Mutating a minibinder against a metal-binding protein

The target is a metal-binding protein from Alphaproteobacteria.

Target sequence: MIRTTLAAFLSLATPALAAEPVTIWRSPGCGCCDAYADYLKNEGFDVTVIDDRNFDRRSVEMGVPERGIGCHLAMIDGYVVSGLVPSDIIERLLEERPDITGITLPGMPANAPGMAPQKTGSLRTYSFGPDGVEVYADE

Starting binder sequence: DDEERLERILRRIAAEAGFNEGEYHILKYIVLRELEKRGLSLTEENITAIARRIAPELAAERRARQQ

Predicted starting complex, target first:
């Protein structure tokens, strides 16, 4: 190509012209889940929320380690994103597209988005997939 | 009623442990998995016994992770 495509590199610099769809499954009445959905909307995602009292079972069926279950479950462009994962880490995931099933932030840490307006301090997220579980980000 | 009993008991134990919503769901999944694995019914006795064993382990793991 010739390449080329310089203009093409700009297309690879893919600022999402359309909002990236996110599907969230959560327990009905989860307040932090509502705050997190708003957080992602403000970050430019197109969020759909589905009430699922059994999202915890769905999480494990989708590969989330049981000790890594968060307060909700999301799907973003084929990746499982469990828990209150900061948007910059989600964007890194979508940019790098590693060969994993997904990432999780276990539990509901007080310094995570949704619990706070923005992430504070460090949060440890884990990747999971056929090759096991590893630290994905610690920031 | 079985589901209501499960939730009532697990919410009580989670509250005693100071668990947030995410930790509640970890506890719930593990308790249900253990009941199913052992073929135990959802009686208050069975739910409570398993949950009281698991909850301290989860609390300790959270504290260690926050170090």

Every structure and outcome here is a computed prediction, and none comes from an experiment.

1. In the binder's second helix, Glu21 rests against target Cys71 and Met108, while Gly22 grazes that same patch. True or false: changing glutamate 21 to leucine and glycine 22 to phenylalanine boosts affinity? Result: False; predicted affinity drops sharply. No reliable pose emerges. A ring may not fit where glycine sat, though neither mutation is tested alone.

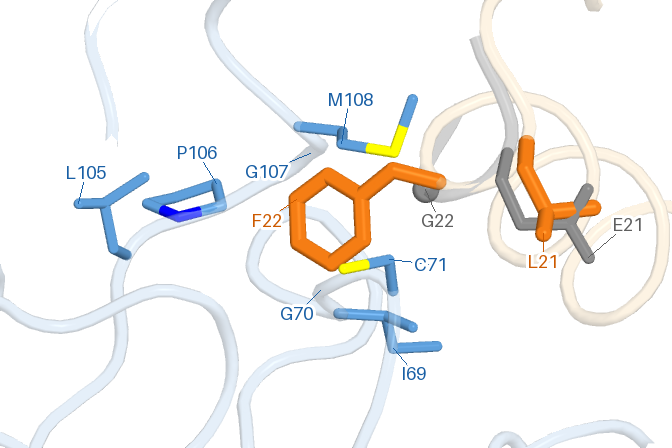
Glutamate 21 to leucine and glycine 22 to phenylalanine, overlaid on the earlier pose near target Cys71 and Met108, with old side chains gray, new ones orange and target residues blue. Dashes in these pictures mark polar contacts in a single prediction; the text goes by what most predictions agree on, which may be fewer bonds.

2. Binder Glu7, in the first helix, has no steady target contact; Arg65, in the third, brushes target Tyr126. Do glutamate 7 to lysine and arginine 65 to lysine improve or spoil binding? Result: They are predicted to spoil it badly. The binder cannot be placed with confidence, which such sparse original contacts do not explain.

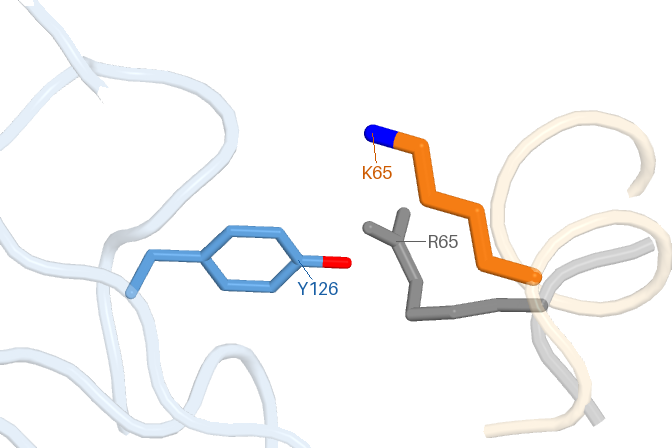
Arginine 65 to lysine, overlaid on the earlier pose beside target Tyr126.

3. Binder Glu21 meets target Cys71 and Met108, and Ile30, along the same helix, leans on target Arg67. How do glutamate 21 to phenylalanine and isoleucine 30 to tyrosine affect affinity? Result: Computed affinity decreases greatly. Yet Phe21 touches target Ser27, Cys30 and Met108, Tyr30 hydrogen-bonds to target Glu66 and Arg67, and salt bridges form elsewhere. Binder Ile26 loses Arg67, so the bulkier rings may disturb the fit.

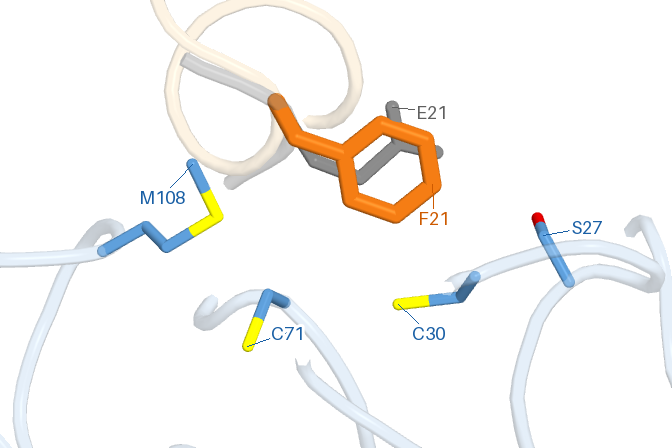
Glutamate 21 to phenylalanine, with target Ser27, Cys30, Cys71 and Met108.

4. Besides Glu21 at target Cys71 and Met108, the binder has Glu36 skimming target Arg57 and Glu57 salt-bridging target Arg67. Is a variant with glutamate 21 to histidine, glutamate 36 to lysine and glutamate 57 to tyrosine an upgrade or a downgrade? Result: A steep predicted downgrade. Its placement is uncertain. Removing acids near target arginines may contribute, but the effects cannot be separated.

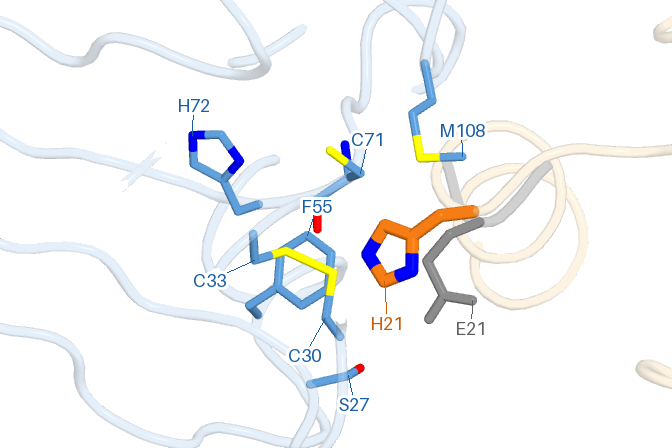
Glutamate 21 to histidine, overlaid on the earlier pose near target Cys71, His72 and Met108.

5. Binder Glu7 makes no lasting contact, whereas Arg33, in the second helix, forms a salt bridge with target Glu66. Do glutamate 7 to aspartate and arginine 33 to glutamine help or hurt? Result: They hurt the prediction severely. No dependable complex appears. Neutral glutamine cannot keep the charge pair, and aspartate suits helices poorly; either could matter.

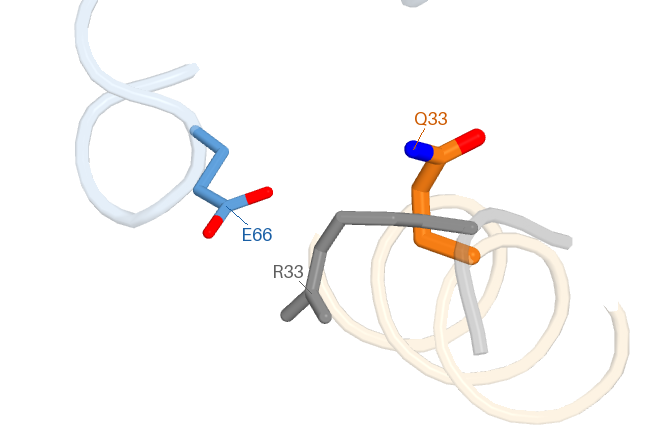
Arginine 33 to glutamine, with target Glu66.

6. Binder Glu16, in the first helix, has no regular partner on the target. Does glutamate 16 to alanine make a weaker or stronger binder? Result: Stronger, by prediction, and this variant replaces the starting design as the running best. Ala16 has no partner either, so contacts give no explanation. Alanine's preference for helices may steady the fold.

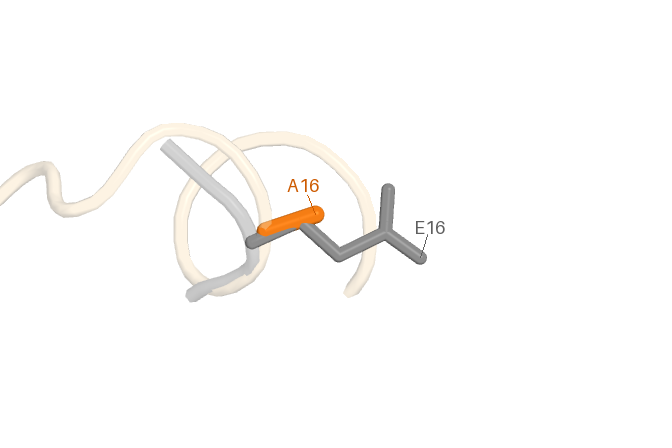
Glutamate 16 to alanine, with no target residue close enough to draw.

7. Binder Ile26 lies against target Arg67 and Ile69. Binder Lys28 salt-bridges target Asp56 and hydrogen-bonds to the Arg53 backbone, while binder Arg65 now rests on target Pro106 and Tyr126. True or false: isoleucine 26 to glutamine, lysine 28 to arginine and arginine 65 to alanine raise affinity? Result: True, predicted affinity goes up, and all three join the running best. Gln26 keeps the packing and adds hydrogen bonds to the backbone of Arg67 and Ile69. Arg28 keeps the salt bridge and bonds to target Asn54; Ala65 loses contact. Satisfying backbone groups with an amide plausibly helps, although the credit belongs to the set.

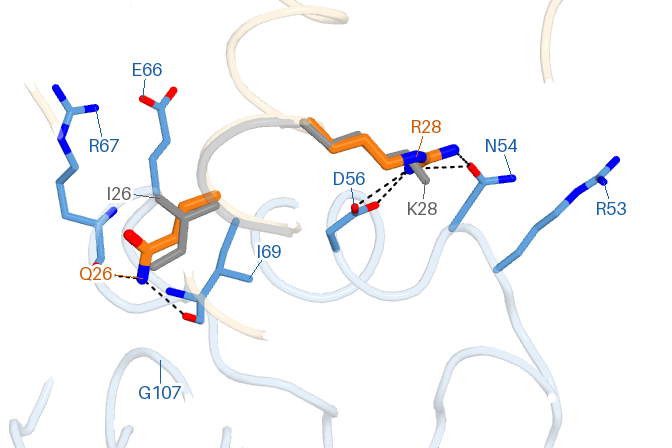
Isoleucine 26 to glutamine and lysine 28 to arginine, with target Asn54, Asp56, Arg67 and Ile69.

8. Binder His25, in the second helix, hydrogen-bonds to target Ser27 and Asp56 and sits against Phe55 and Asp56. Does histidine 25 to glutamine improve or spoil binding? Result: It spoils predicted binding considerably. Gln25 retains Ser27 and Phe55 but loses Asp56. Histidine's compact ring probably combines packing and hydrogen bonding in a way the flexible amide cannot.

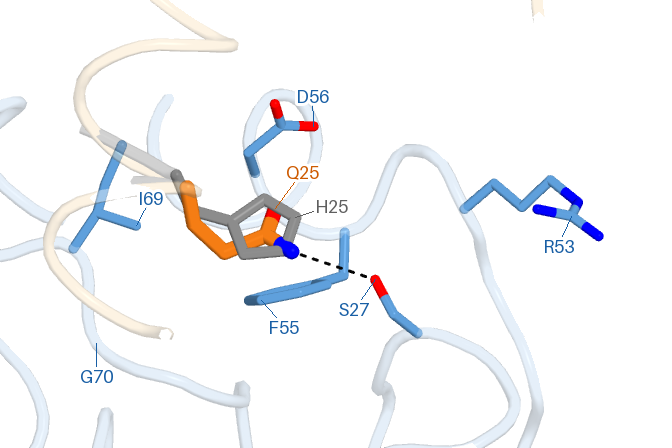
Histidine 25 to glutamine, with target Ser27, Phe55 and Asp56.

9. Binder Glu21 adjoins target Cys71 and Met108, and Glu61, in the third helix, touches and salt-bridges target Arg67. What do glutamate 21 to tryptophan and glutamate 61 to tyrosine do to affinity? Result: Modelled affinity increases, and both enter the running best. Trp21 spans target Ser27, Cys71 and Met108. Tyr61 lies against Arg67 without the salt bridge, and the binder's Ala65 backbone bonds to target Arg124. Aromatic faces can suit sulfur-containing side chains and arginine, but neither mutation is isolated, and earlier variants with smaller rings at 21 fare poorly.

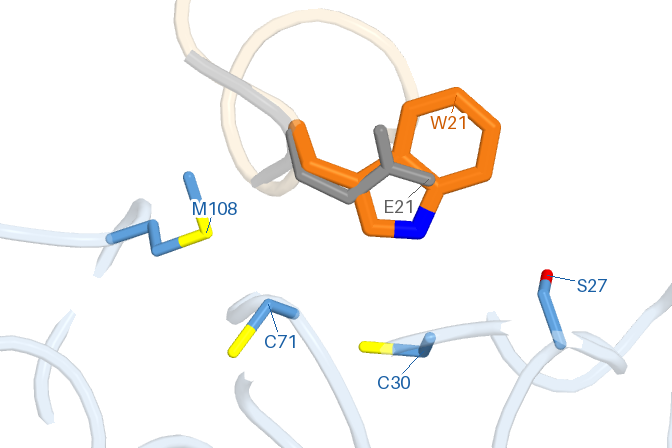
Glutamate 21 to tryptophan, with target Ser27, Cys30, Cys71 and Met108.

10. Binder His25 contacts target Phe55 and Asp56, while Tyr29, a helical turn away, nestles among target Asp56, Arg57, Val60, Glu66 and Ile69. Are histidine 25 to glutamine and tyrosine 29 to phenylalanine an upgrade or a downgrade? Result: A major predicted downgrade. There is no trustworthy pose. Gln25 is already costly alone, so the value of the tyrosine hydroxyl remains unknown.

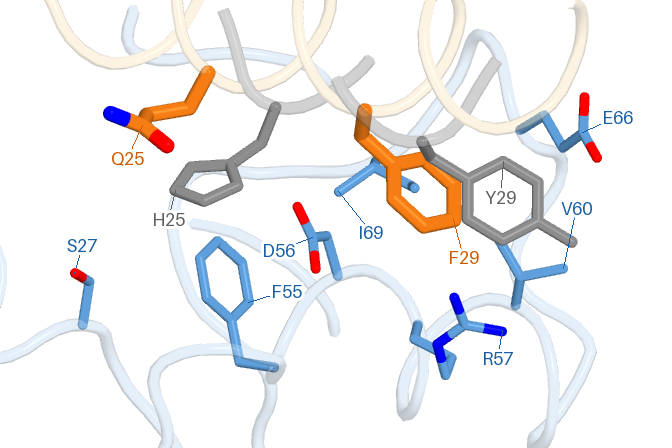
Histidine 25 to glutamine and tyrosine 29 to phenylalanine, with target Phe55, Asp56, Val60, Glu66 and Ile69.

11. Binder Gln26 bonds to the backbone of target Arg67 and Ile69, Tyr61 covers Arg67, and the Ala65 backbone bonds to target Arg124. Do glutamine 26 to glycine, tyrosine 61 to leucine and alanine 65 to glycine help or hurt? Result: They hurt predicted binding greatly. Leu61 still reaches Arg67, but the glycines scarcely meet the target, and those hydrogen bonds vanish. Glycine may also loosen both helices.

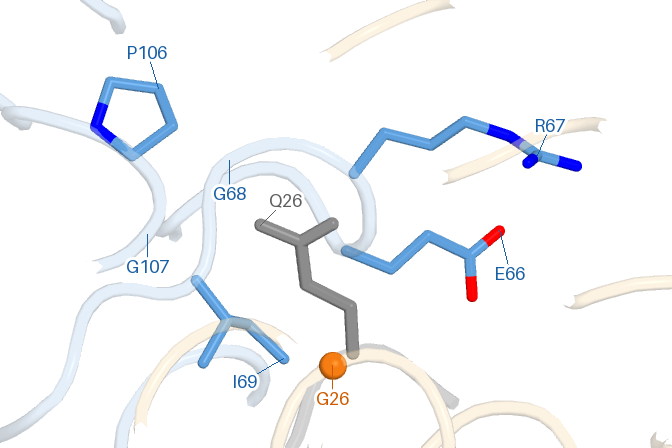
Glutamine 26 to glycine, with target Arg67, Gly68 and Ile69.

12. Binder Gln26 and Tyr61 both engage target Arg67, with Gln26 also holding Ile69; binder Ala49, in the third helix, has no steady contact. Do glutamine 26 to isoleucine, alanine 49 to arginine and tyrosine 61 to glutamate make a weaker or stronger partner? Result: Weaker, the prediction suggests. Glu61 restores its salt bridge and Arg49 finds no partner. Ile26 packs but cannot hydrogen-bond through its side chain, which may outweigh the recovered charge pair.

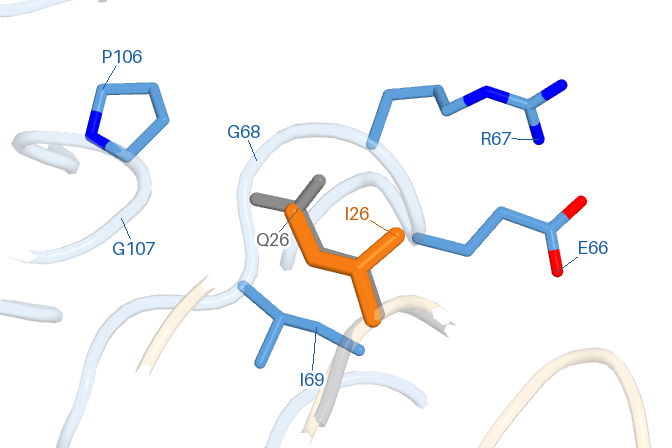
Glutamine 26 to isoleucine, with target Arg67 and Ile69.

13. Binder Gly22 skims target Ile69, Gly70, Cys71, Gly107 and Met108. Binder His25 meets target Phe55 and Asp56, and Arg33 pairs with target Glu66. True or false: glycine 22 to isoleucine, histidine 25 to tyrosine and arginine 33 to tyrosine boost affinity? Result: False; predicted affinity plunges. No convincing pose remains. Crowding and the loss of Arg33's charge are both possible causes.

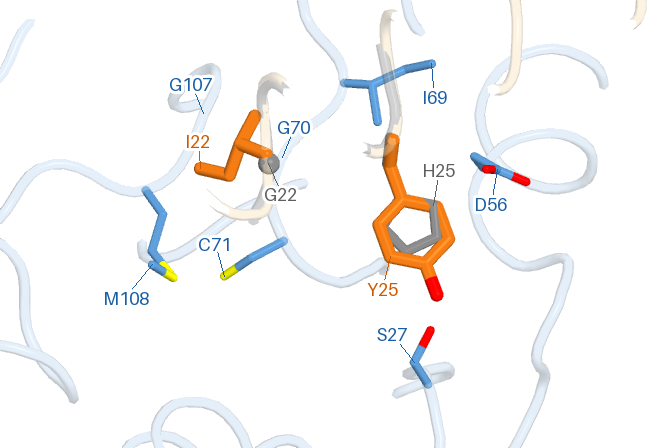
Glycine 22 to isoleucine and histidine 25 to tyrosine, overlaid on the earlier pose near target Asp56, Ile69 and Gly70.

14. Binder Glu3 touches target Arg53, and Glu57 now lacks a stable partner. Asn20, in a binder loop, lies against target Gly107 and Met108, bonding to the latter's backbone. Do glutamate 3 to glutamine, asparagine 20 to aspartate and glutamate 57 to tyrosine improve or spoil binding? Result: They spoil it heavily in the model. Asp20 keeps the same contacts, Gln3 adds a bond to target Asn54, and Tyr57 stays unengaged. Binder Leu58 loses target Arg67, but the contacts hardly explain so large a fall.

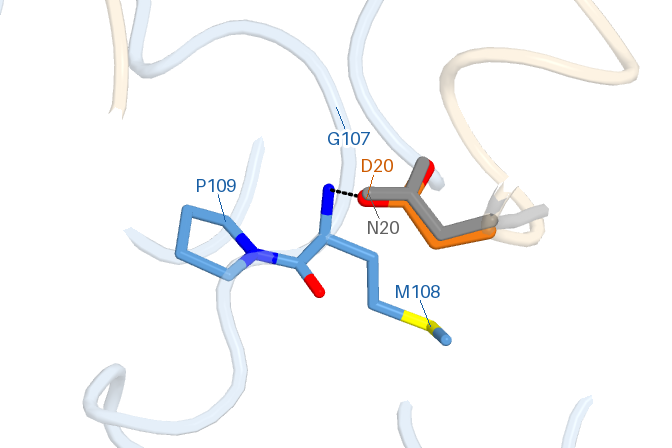
Asparagine 20 to aspartate, with target Gly107, Met108 and Pro109.

15. Binder Glu23, in the second helix, only grazes target Gly107. How does glutamate 23 to methionine affect affinity? Result: Predicted affinity decreases. Met23 finds no lasting contact, and binder Asn20 slips off Gly107. Glutamate may help position that neighboring loop.

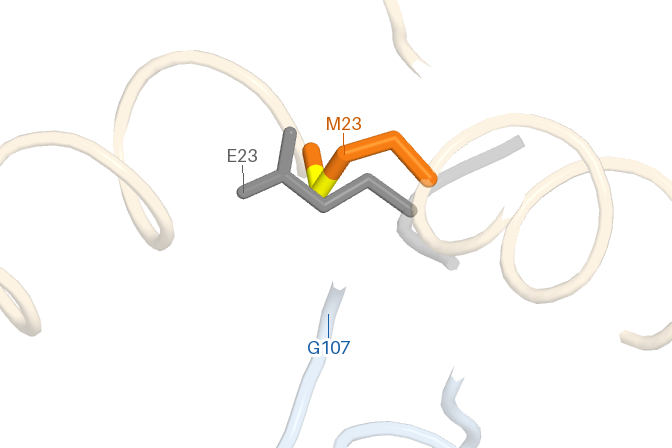
Glutamate 23 to methionine, with target Gly107.

16. Binder Ile30 now rests against target Glu66. Is isoleucine 30 to tyrosine, by itself, an upgrade or a downgrade? Result: A large predicted downgrade. Tyr30 still meets Glu66, and hydrogen bonds appear elsewhere, but binder Gln26 and Leu58 lose their packing against target Arg67, and Asn20 leaves target Gly107. As in variant 3, the ring seems to unsettle nearby packing.

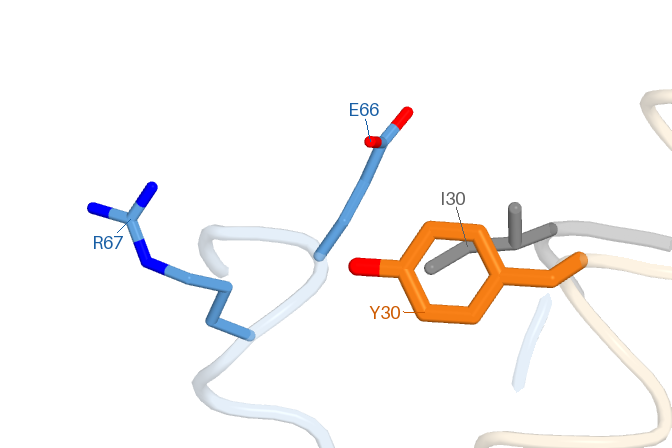
Isoleucine 30 to tyrosine, with target Glu66 and Arg67.

17. Binder Arg28 bonds to target Asn54 and salt-bridges Asp56, while binder Tyr61 lies along target Arg67. Do arginine 28 to lysine and tyrosine 61 to glutamine help or hurt? Result: They hurt predicted binding. Lys28 keeps its partners and adds a bond to the target's Arg53 backbone, and Gln61 bonds to the Arg67 backbone, though binder Tyr29 loses Asp56. The flat groups of arginine and tyrosine may fit better, but their contributions are not separated.

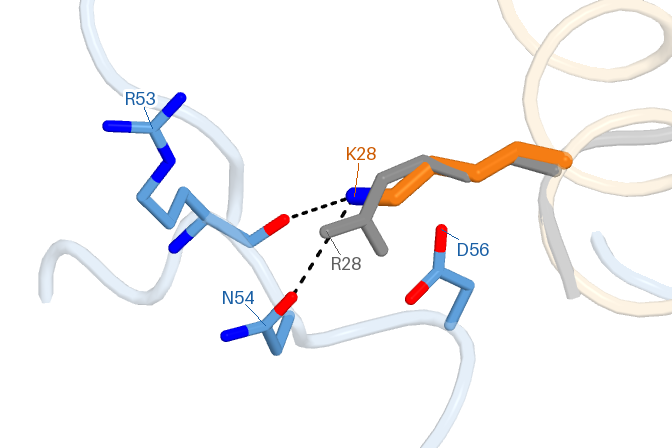
Arginine 28 to lysine, with target Arg53, Asn54 and Asp56.

The best design overall is variant 9, which carries Ala16, Trp21, Gln26, Arg28, Tyr61 and Ala65. It is predicted to bind far better than the start, with a confidently modelled interface.

Final binder sequence: DDEERLERILRRIAAAAGFNWGEYHQLRYIVLRELEKRGLSLTEENITAIARRIAPELAAYRRAAQQ

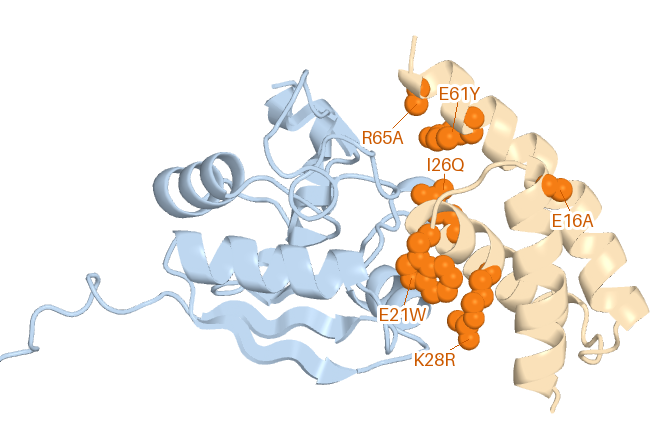
The final complex, with the target pale blue, the binder pale orange and side chains that differ from the start as orange spheres.

What does this target want? The predictions favor an interface carried by the binder's second helix and the adjoining Asn20, which bonds to the target's Met108 backbone. Binder position 25 favors histidine against target Phe55 and Asp56, and position 30 favors isoleucine over tyrosine; both preferences rest on single mutations. Binder Tyr29 supplies broad packing, while positive charges at 28 and 33 meet target Asp56 and Glu66.

With evidence only from combined mutations, the predictions also favor binder tryptophan 21 over target Cys71 and Met108, glutamine 26 bonding to the target's Arg67 and Ile69 backbone, and tyrosine 61 joining Leu58 against target Arg67. Away from the interface, they prefer alanine at 16 in the binder.

They disfavor replacing binder His25 with glutamine, Ile30 with tyrosine or Glu23 with methionine. Less certainly, they warn against bulk at binder position 22, glycine at 26 and 65, and losing the charge at 33. Extra hydrogen bonds or salt bridges do not by themselves ensure better predicted binding, particularly when existing packing is lost.